# Mutations in a minibinder directed at a PemK/MazF family toxin

A tryptophan in a target loop, surrounded by binder side chains, was the most distinctive residue of this site. The target was a type II toxin-antitoxin system toxin of the PemK/MazF family from Actinomycetes, and the 83-residue minibinder also contacted a leucine-bearing helix and the acidic C-terminal tail. All structures and effects on binding were computed, and none was tested experimentally.

Target sequence: MISNPVIHGGVYLVKDSAITLPPNDERQVHDERRPVVVLSGPNTNSFAGWRTVLVAPVSSSTSLKTGYCVKISAGEGGLPKKCWVRVLAVQPLLKSDLEDRLGVLPGDRLEEIQARLFQYLGLPIEDLDEPDL

Starting binder: MRYRRRPRRIRYRDLTDQQFQLVITILLYIVHSGVDRAEVTYPEDGWTAEAERVGGYYVVYLYNARTGQFDVVILRRQERLRQ

Modelled complex:
């Protein structure tokens, strides 16, 4: 039973086994727990009738030289050291899989993560919709 | 498509947070899998999303069987530029 609403931009711990990697990524052996960033909006996050949230996993690995990762500075979101948000691994998770919240990312970082996600999907930053008919 | 009535066309900014999650989830599936069409259903929530990657667009239908809500969002798609 969810007693506290999940926070947009919140950084939460999850079991590493709860995360699924995209087909072209290789999962590296890691700790039992991994931080994730919640990207879904507050209405979904707080609505008890909706069981999932969108998350992006966080990795301290420096092996990601290309792709859509977004750098997080030490201290941001309660993350103790420099790390990367793996935009290509954005995925839904059950709200019940979220454990402790470490902190909340600043809004400008969340905007950067969304922009990177849209680039990956091929969605333009502006004029997303087809013009009205 | 197999829907009998016309959906209400909405804009990206009109997506509810729940619809946003459905749209992002299904588009990620399309891109990761390399398919042009996909469907996902959340039976307990009553939502079905169906998306097509066609021409320069994503066309995403959003239907809720419990409420009868039926929306479509049509998003411009550009070639992913990595160069």
């Amino acid at each position: 039973m969810i007693s506290n609403p999940v926070i947009h931009g919140g950084v939460y711990l999850v079991k590493d086994s709860a995360i699924t990697l995209p087909p072209n990524d290789e999962r590296q052996v890691h700790d039992e727990r991994r931080p994730v960033v919640v990207l879904s909006g507050p209405n979904t996050n707080s609505f008890a009738g909706w069981r999932t949230v969108l998350v992006a996993p966080v990795s301290s690995s420096t092996s990601l030289k290309t792709g859509y990762c977004v750098k997080i500075s030490a201290g941001e979101g309660g993350l103790p050291k420099k790390c990367w948000v793996r935009v290509l691994a954005v995925q839904p998770l059950l709200k019940s899989d979220l454990e402790d919240r470490l902190g909340v990312l600043p809004g400008d970082r969340l905007e950067e993560i969304q922009a990177r996600l849209f680039q990956y999907l091929g969605l333009p930053i502006e004029d997303l919709d087809e013009p009205d008919l | 498509m197999r829907y009998r009535r016309r959906p209400r066309r909405i804009r990206y900014r009109d997506l509810t947070d729940q619809q946003f999650q459905l749209v992002i989830t299904i588009l990620l599936y399309i891109v990761h899998s390399g398919v042009d069409r996909a469907e996902v259903t959340y039976p307990e929530d009553g939502w079905t999303a169906e998306a097509e990657r066609v021409g320069g667009y994503y066309v995403v239908y959003l239907y809720n069987a419990r409420t009868g809500q039926f929306d479509v969002v049509i998003l411009r798609r550009q070639e992913r530029l990595r160069q």

Each variant was made from, and compared with, the best design so far, termed the reference. Mutations always refer to the binder.

## 1. Ile24Leu

In the Ile24Leu variant, the predicted interaction was greatly weakened. Ile24, in the binder's first helix, had packed against target Leu54 and Leu117, whereas the leucine variant could not be placed reliably. The two side chains are equally hydrophobic, so this patch may be sensitive to where they branch.

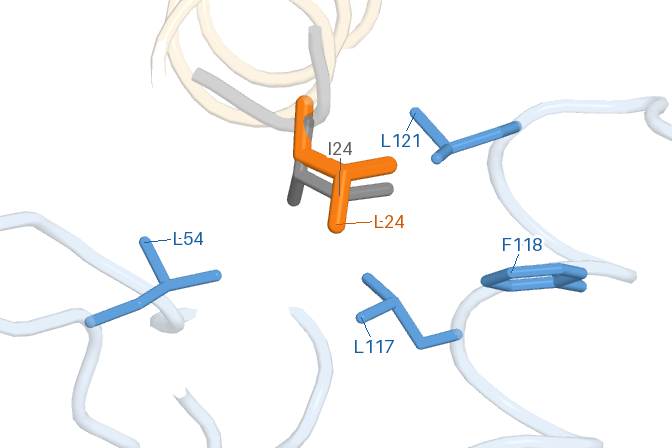
Ile24Leu beside target Leu54, Leu117, Phe118 and Leu121, with the old side chain in gray, the new one in orange and target residues in blue. Here and below, any dashes link polar atoms that lie close in one sampled model; a bond that most other predictions lack is treated as absent in the text.

## 2. Leu75Met + Arg80Tyr

This variant was predicted to bind less strongly than the reference. In the fourth strand, Met75 kept leucine's contact with target Leu123 but lost Leu128. Loop residue 80 left target Tyr120 and, as tyrosine, hydrogen-bonded to the backbone of Leu123 and Ile125. Meanwhile, binder Arg9 and Ile74 lost their hydrogen bonds to the target Glu130 backbone. The losses apparently outweighed the gains, although neither mutation was tested alone.

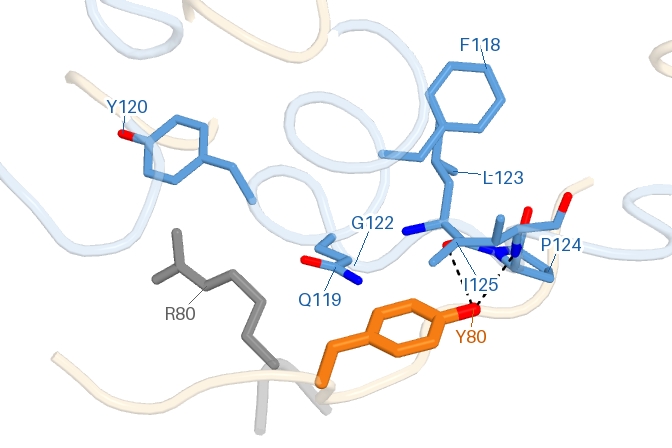
Arg80Tyr with target Tyr120, Leu123 and Ile125.

## 3. Tyr57His

With Tyr57His, the modelled binder held the target more loosely. Tyr57, in the third strand, had packed against target Glu130. Histidine did so too and added a hydrogen bond, but binder Arg9 stopped packing on that glutamate and Gln78 on target Gly122. The larger ring may better support the surrounding arrangement.

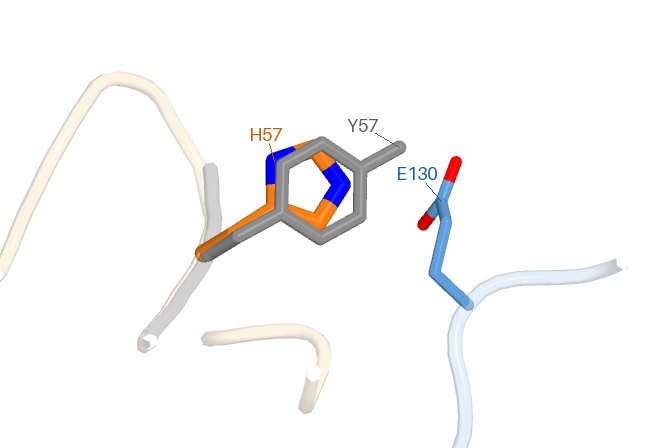
Tyr57His with target Glu130.

## 4. Arg11Lys + Tyr42Thr

Introducing Arg11Lys + Tyr42Thr lowered the predicted affinity. Lysine preserved both the positive charge and the loop's contact with target Asp129, but threonine, in the first strand, only grazed target Trp50, against which Tyr42 had packed. Binder Asp17 also lost a hydrogen bond to target Asn43. Removal of the aromatic ring was a plausible cause, though it was not isolated.

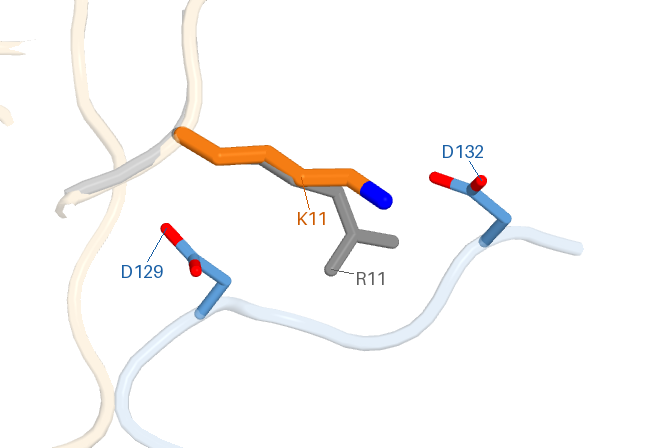
Arg11Lys with target Asp129 and Asp132.

## 5. Tyr58Thr

After Tyr58Thr, the complex was expected to form far less readily. Tyr58, in the third strand, had hydrogen-bonded to the backbone of target Leu121 and packed on Leu123. The variant yielded no dependable model of the complex. Threonine also carries a hydroxyl, but is probably too short to serve either role.

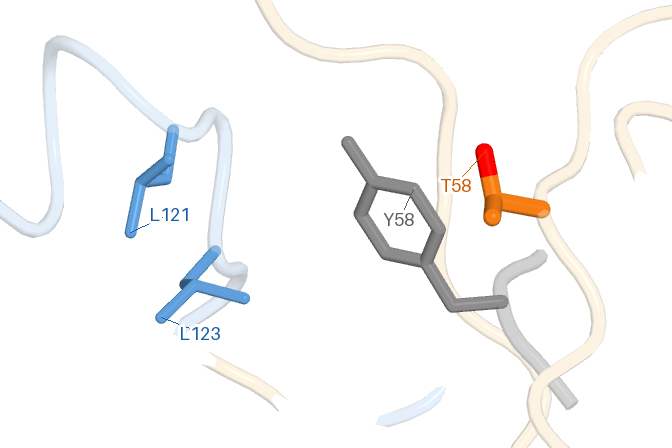
Tyr58Thr with target Leu121 and Leu123.

## 6. Tyr57Ile

The computed interaction was much weaker in the Tyr57Ile variant, and its binding orientation was uncertain. Isoleucine removed the flat ring that had rested against target Glu130. Together with the milder predicted loss for histidine, this suggested a preference for an aromatic side chain, particularly tyrosine.

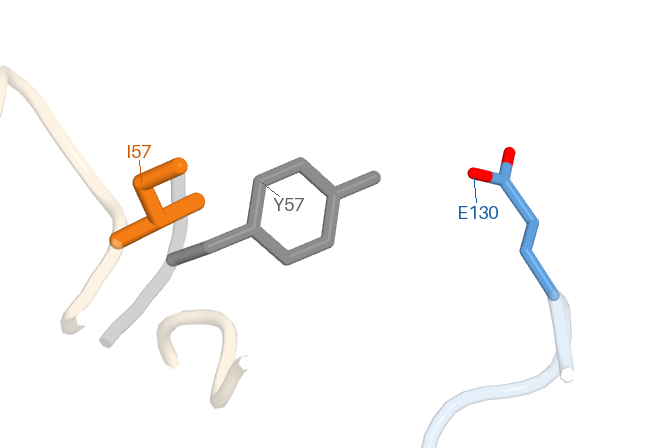
Tyr57Ile with target Glu130.

## 7. Gln18Asp

The Gln18Asp variant appeared in the model to bind much less strongly. Residue 18, in the first helix, still touched target Trp50, but both it and Asp17 lost backbone hydrogen bonds to target Thr44. Binder Gln21 gained a hydrogen bond to Thr44 while losing target Val53, and Leu28 lost target Leu117. The shorter side chain may have altered how the helix sat.

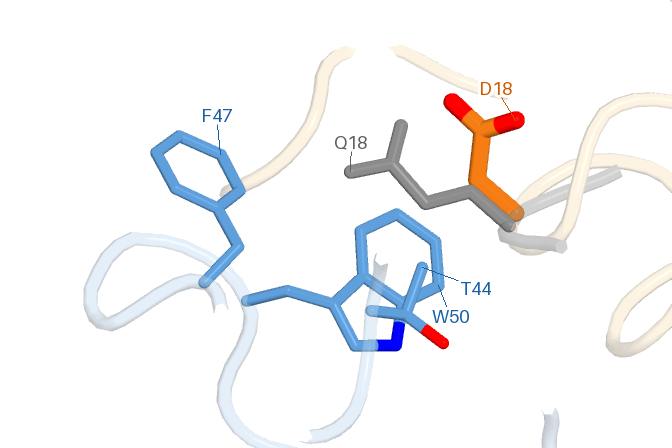
Gln18Asp with target Thr44, Phe47 and Trp50.

## 8. Ile74Arg

Once Ile74Arg was introduced, the binder was predicted to bind more tightly. This fourth-strand position retained its packing and backbone pairing with target Glu130, and arginine added a salt bridge to the same residue. Complementing the acidic tail probably outweighed the loss of packing between binder Gln78 and target Gly122. This variant became the reference.

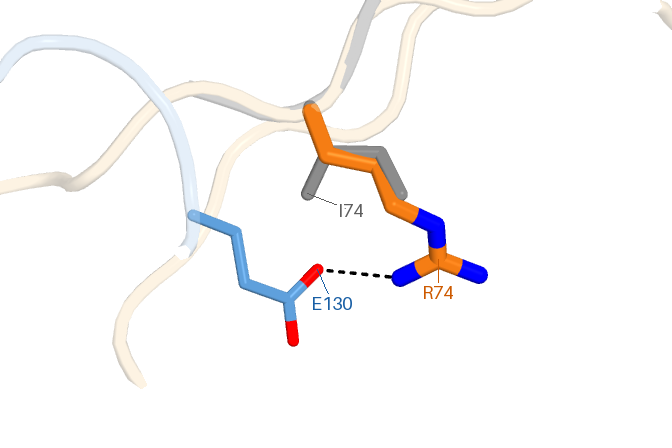
Ile74Arg with target Glu130.

## 9. Arg9Pro + Phe20Gln

Predicted affinity fell sharply with Arg9Pro + Phe20Gln. Arg9, in the N-terminal loop, had packed on target Glu130 and hydrogen-bonded to its backbone, while helical Phe20 had only brushed target Leu54. Neither replacement made a persistent contact. Binder Tyr57 and Arg74 also lost packing on Glu130, and Arg74 its backbone pairing. A loosened grip on the tail was a likely explanation, but the mutations' effects could not be separated.

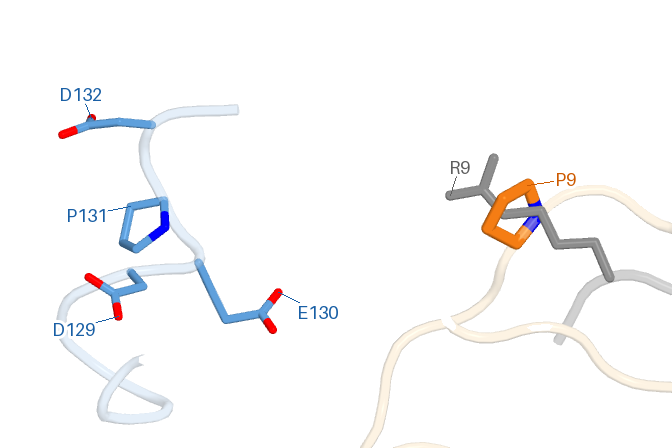
Arg9Pro with target Asp129, Glu130, Pro131 and Asp132.

## 10. Tyr12Phe

With Tyr12Phe, the complex was expected to form about as readily as before. Either ring at this loop position packed against target Phe118 and Leu128, and the backbone hydrogen bond to Asp129 persisted. The hydroxyl therefore seemed dispensable. The reference was unchanged.

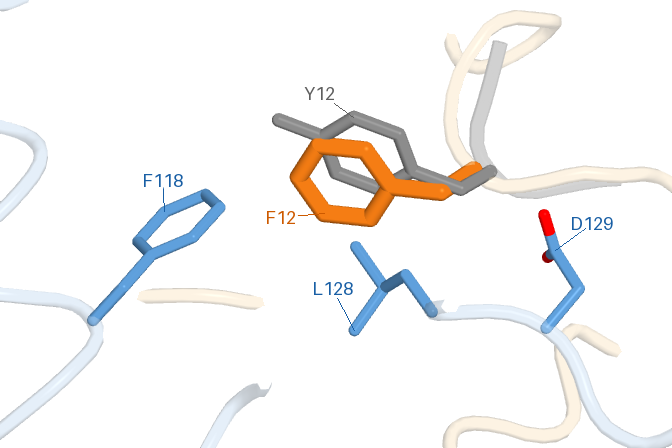
Tyr12Phe with target Phe118, Leu128 and Asp129.

## 11. Tyr12Phe + Gln18Glu

In this variant, the predicted interaction was strengthened. Phe12 again reproduced the tyrosine contacts. Glu18 packed on target Thr44 and Trp50, while binder Gln21 gained contact with target Ser40 and hydrogen bonds to Thr44 and the Thr52 backbone. Binder Leu22 left Trp50.

Because Tyr12Phe alone had been neutral, the gain probably came from Gln18Glu. As with aspartate, residues 17 and 18 lost their backbone bonds to Thr44, so those losses could not explain the opposite outcomes. Glutamate's extra methylene may have let it reach Thr44 and keep the helix well seated. Both mutations were carried forward.

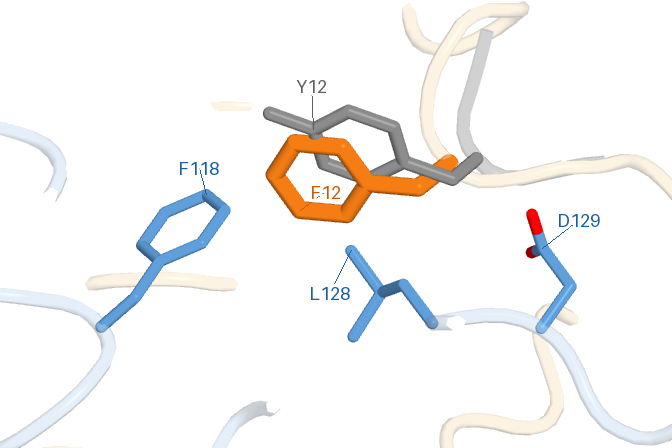
Tyr12Phe with target Phe118, Leu128 and Asp129.

## 12. Arg9Tyr + Leu81Tyr

This variant was computed to bind less strongly than the new reference. Tyr9 gave up arginine's contacts with target Glu130 and its salt bridge to Asp132, which the ring scarcely reached. Loop residue 81 gained only a marginal contact with target Tyr68. As in the Arg9Pro variant, binder Tyr57 and Arg74 lost contacts with Glu130, suggesting that Arg9 helped hold the tail, although it was never mutated alone.

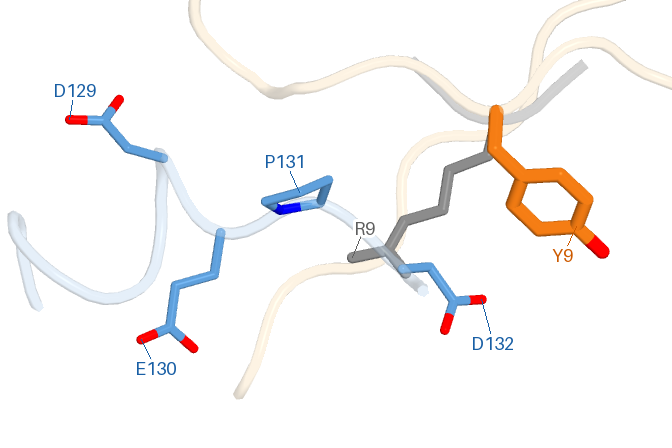
Arg9Tyr with target Asp129, Glu130, Pro131 and Asp132.

## 13. Gln83Asn

Carrying Gln83Asn, the modelled binder held the target much as before. Neither amide at the binder's C-terminus made a lasting contact. Binder Gln21 lost a hydrogen bond to target Thr52 without evident cost, and the reference was retained.

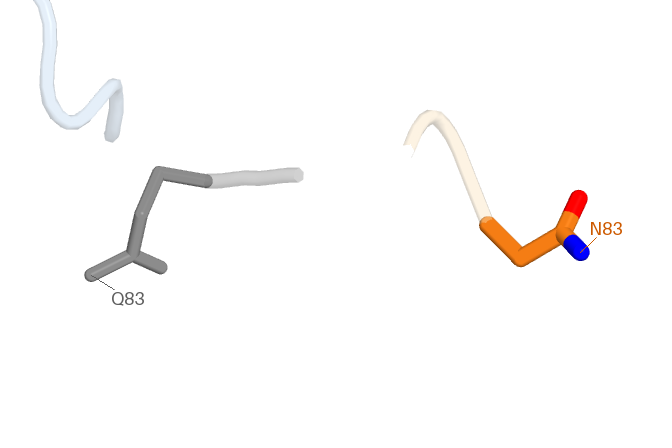
Gln83Asn, with the old binder laid onto the new pose and no target residue close enough to be drawn.

## 14. Phe20Trp + Gln21Arg

These mutations in the first helix reduced the predicted affinity severely, leaving no credible bound arrangement. Phe20 had lightly touched target Leu39 and Leu54, while Gln21 had hydrogen-bonded to Thr44, Trp50 and Thr52. Arginine is longer and its side chain cannot accept hydrogen bonds, so it may have broken this network. Crowding by the new tryptophan was also possible.

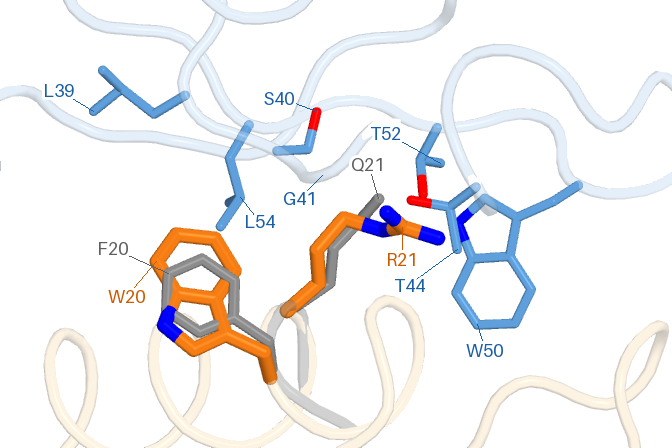
Phe20Trp + Gln21Arg laid onto the earlier design's pose, with target Leu39, Thr44, Trp50, Thr52 and Leu54.

## 15. His32Asp

After His32Asp, the complex was predicted to form about as readily. At this position in the first helix, aspartate kept histidine's packing and hydrogen bond with target Tyr120 but lost the bond to the Leu88 backbone. Binder Ile24 also left target Leu117. Polar contact with Tyr120 may have sufficed. The mutation was not kept.

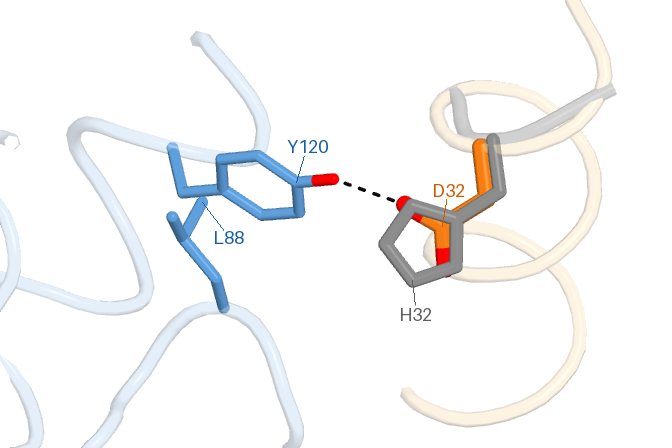
His32Asp with target Leu88 and Tyr120.

## 16. Arg76Phe + Arg80Met

In this variant, the modelled interaction was weakened. Phe76, in the fourth strand, retained contact with target Pro124 and backbone pairing with Leu128, but lost arginine's packing on Asp127 and Leu128 and its hydrogen bond to the Asp127 backbone. Met80 lost only faint contacts with target Tyr68 and Tyr120. Position 76 was thus the likelier cause, although both mutations removed positive charge from a binder facing an acidic tail.

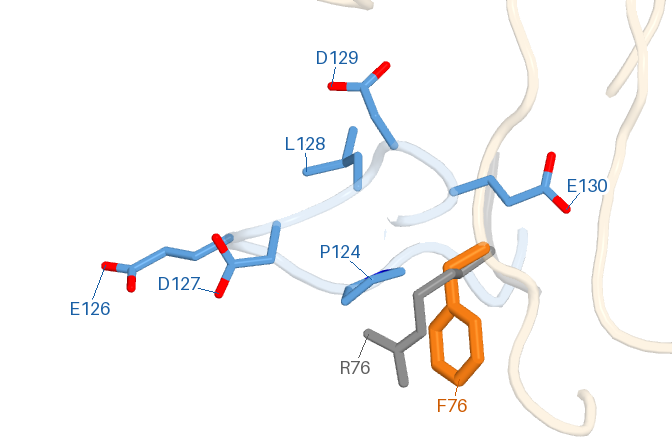
Arg76Phe with target Pro124, Asp127, Leu128 and Asp129.

## The final design and the preferences of the site

The best design was variant 11, carrying Tyr12Phe + Gln18Glu + Ile74Arg. Its interface was modelled with confidence, and it was predicted to bind far better than the starting binder.

Final binder: MRYRRRPRRIRFRDLTDEQFQLVITILLYIVHSGVDRAEVTYPEDGWTAEAERVGGYYVVYLYNARTGQFDVVRLRRQERLRQ

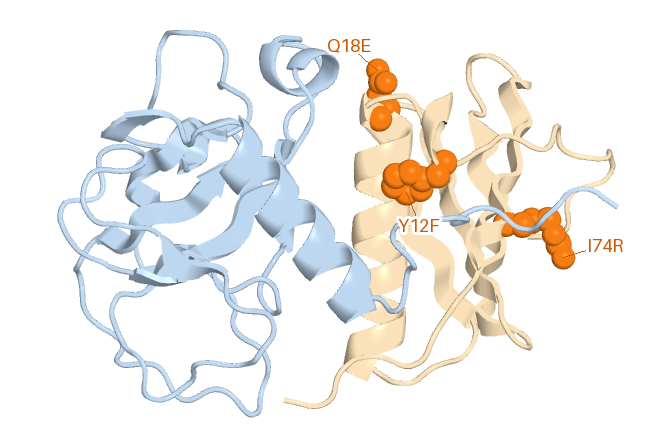
The final complex, with the target in pale blue, the binder in pale orange and side chains differing from the start as orange spheres.

Around target Trp50 and Thr44, the predictions favored glutamate at binder position 18, a hydrogen-bonding glutamine at 21 and, less certainly, an aromatic ring at 42. On the hydrophobic face containing target Leu54, Leu117 and Leu121, they favored isoleucine at 24 and tyrosine at 58, with the unvaried Leu27, Leu28 and Val31 packing alongside. Along the acidic tail, they favored backbone pairing by the fourth strand, arginine at 74, tyrosine at 57 and probably arginines at 9 and 76. Position 12 accepted tyrosine or phenylalanine, while 32 and 83 tolerated the polar replacements tried.

The predictions argued against shortening residues 18 or 58, changing the branching at 24, enlarging 20 and 21 together, or giving up contacts with target Glu130 in exchange for new ones elsewhere.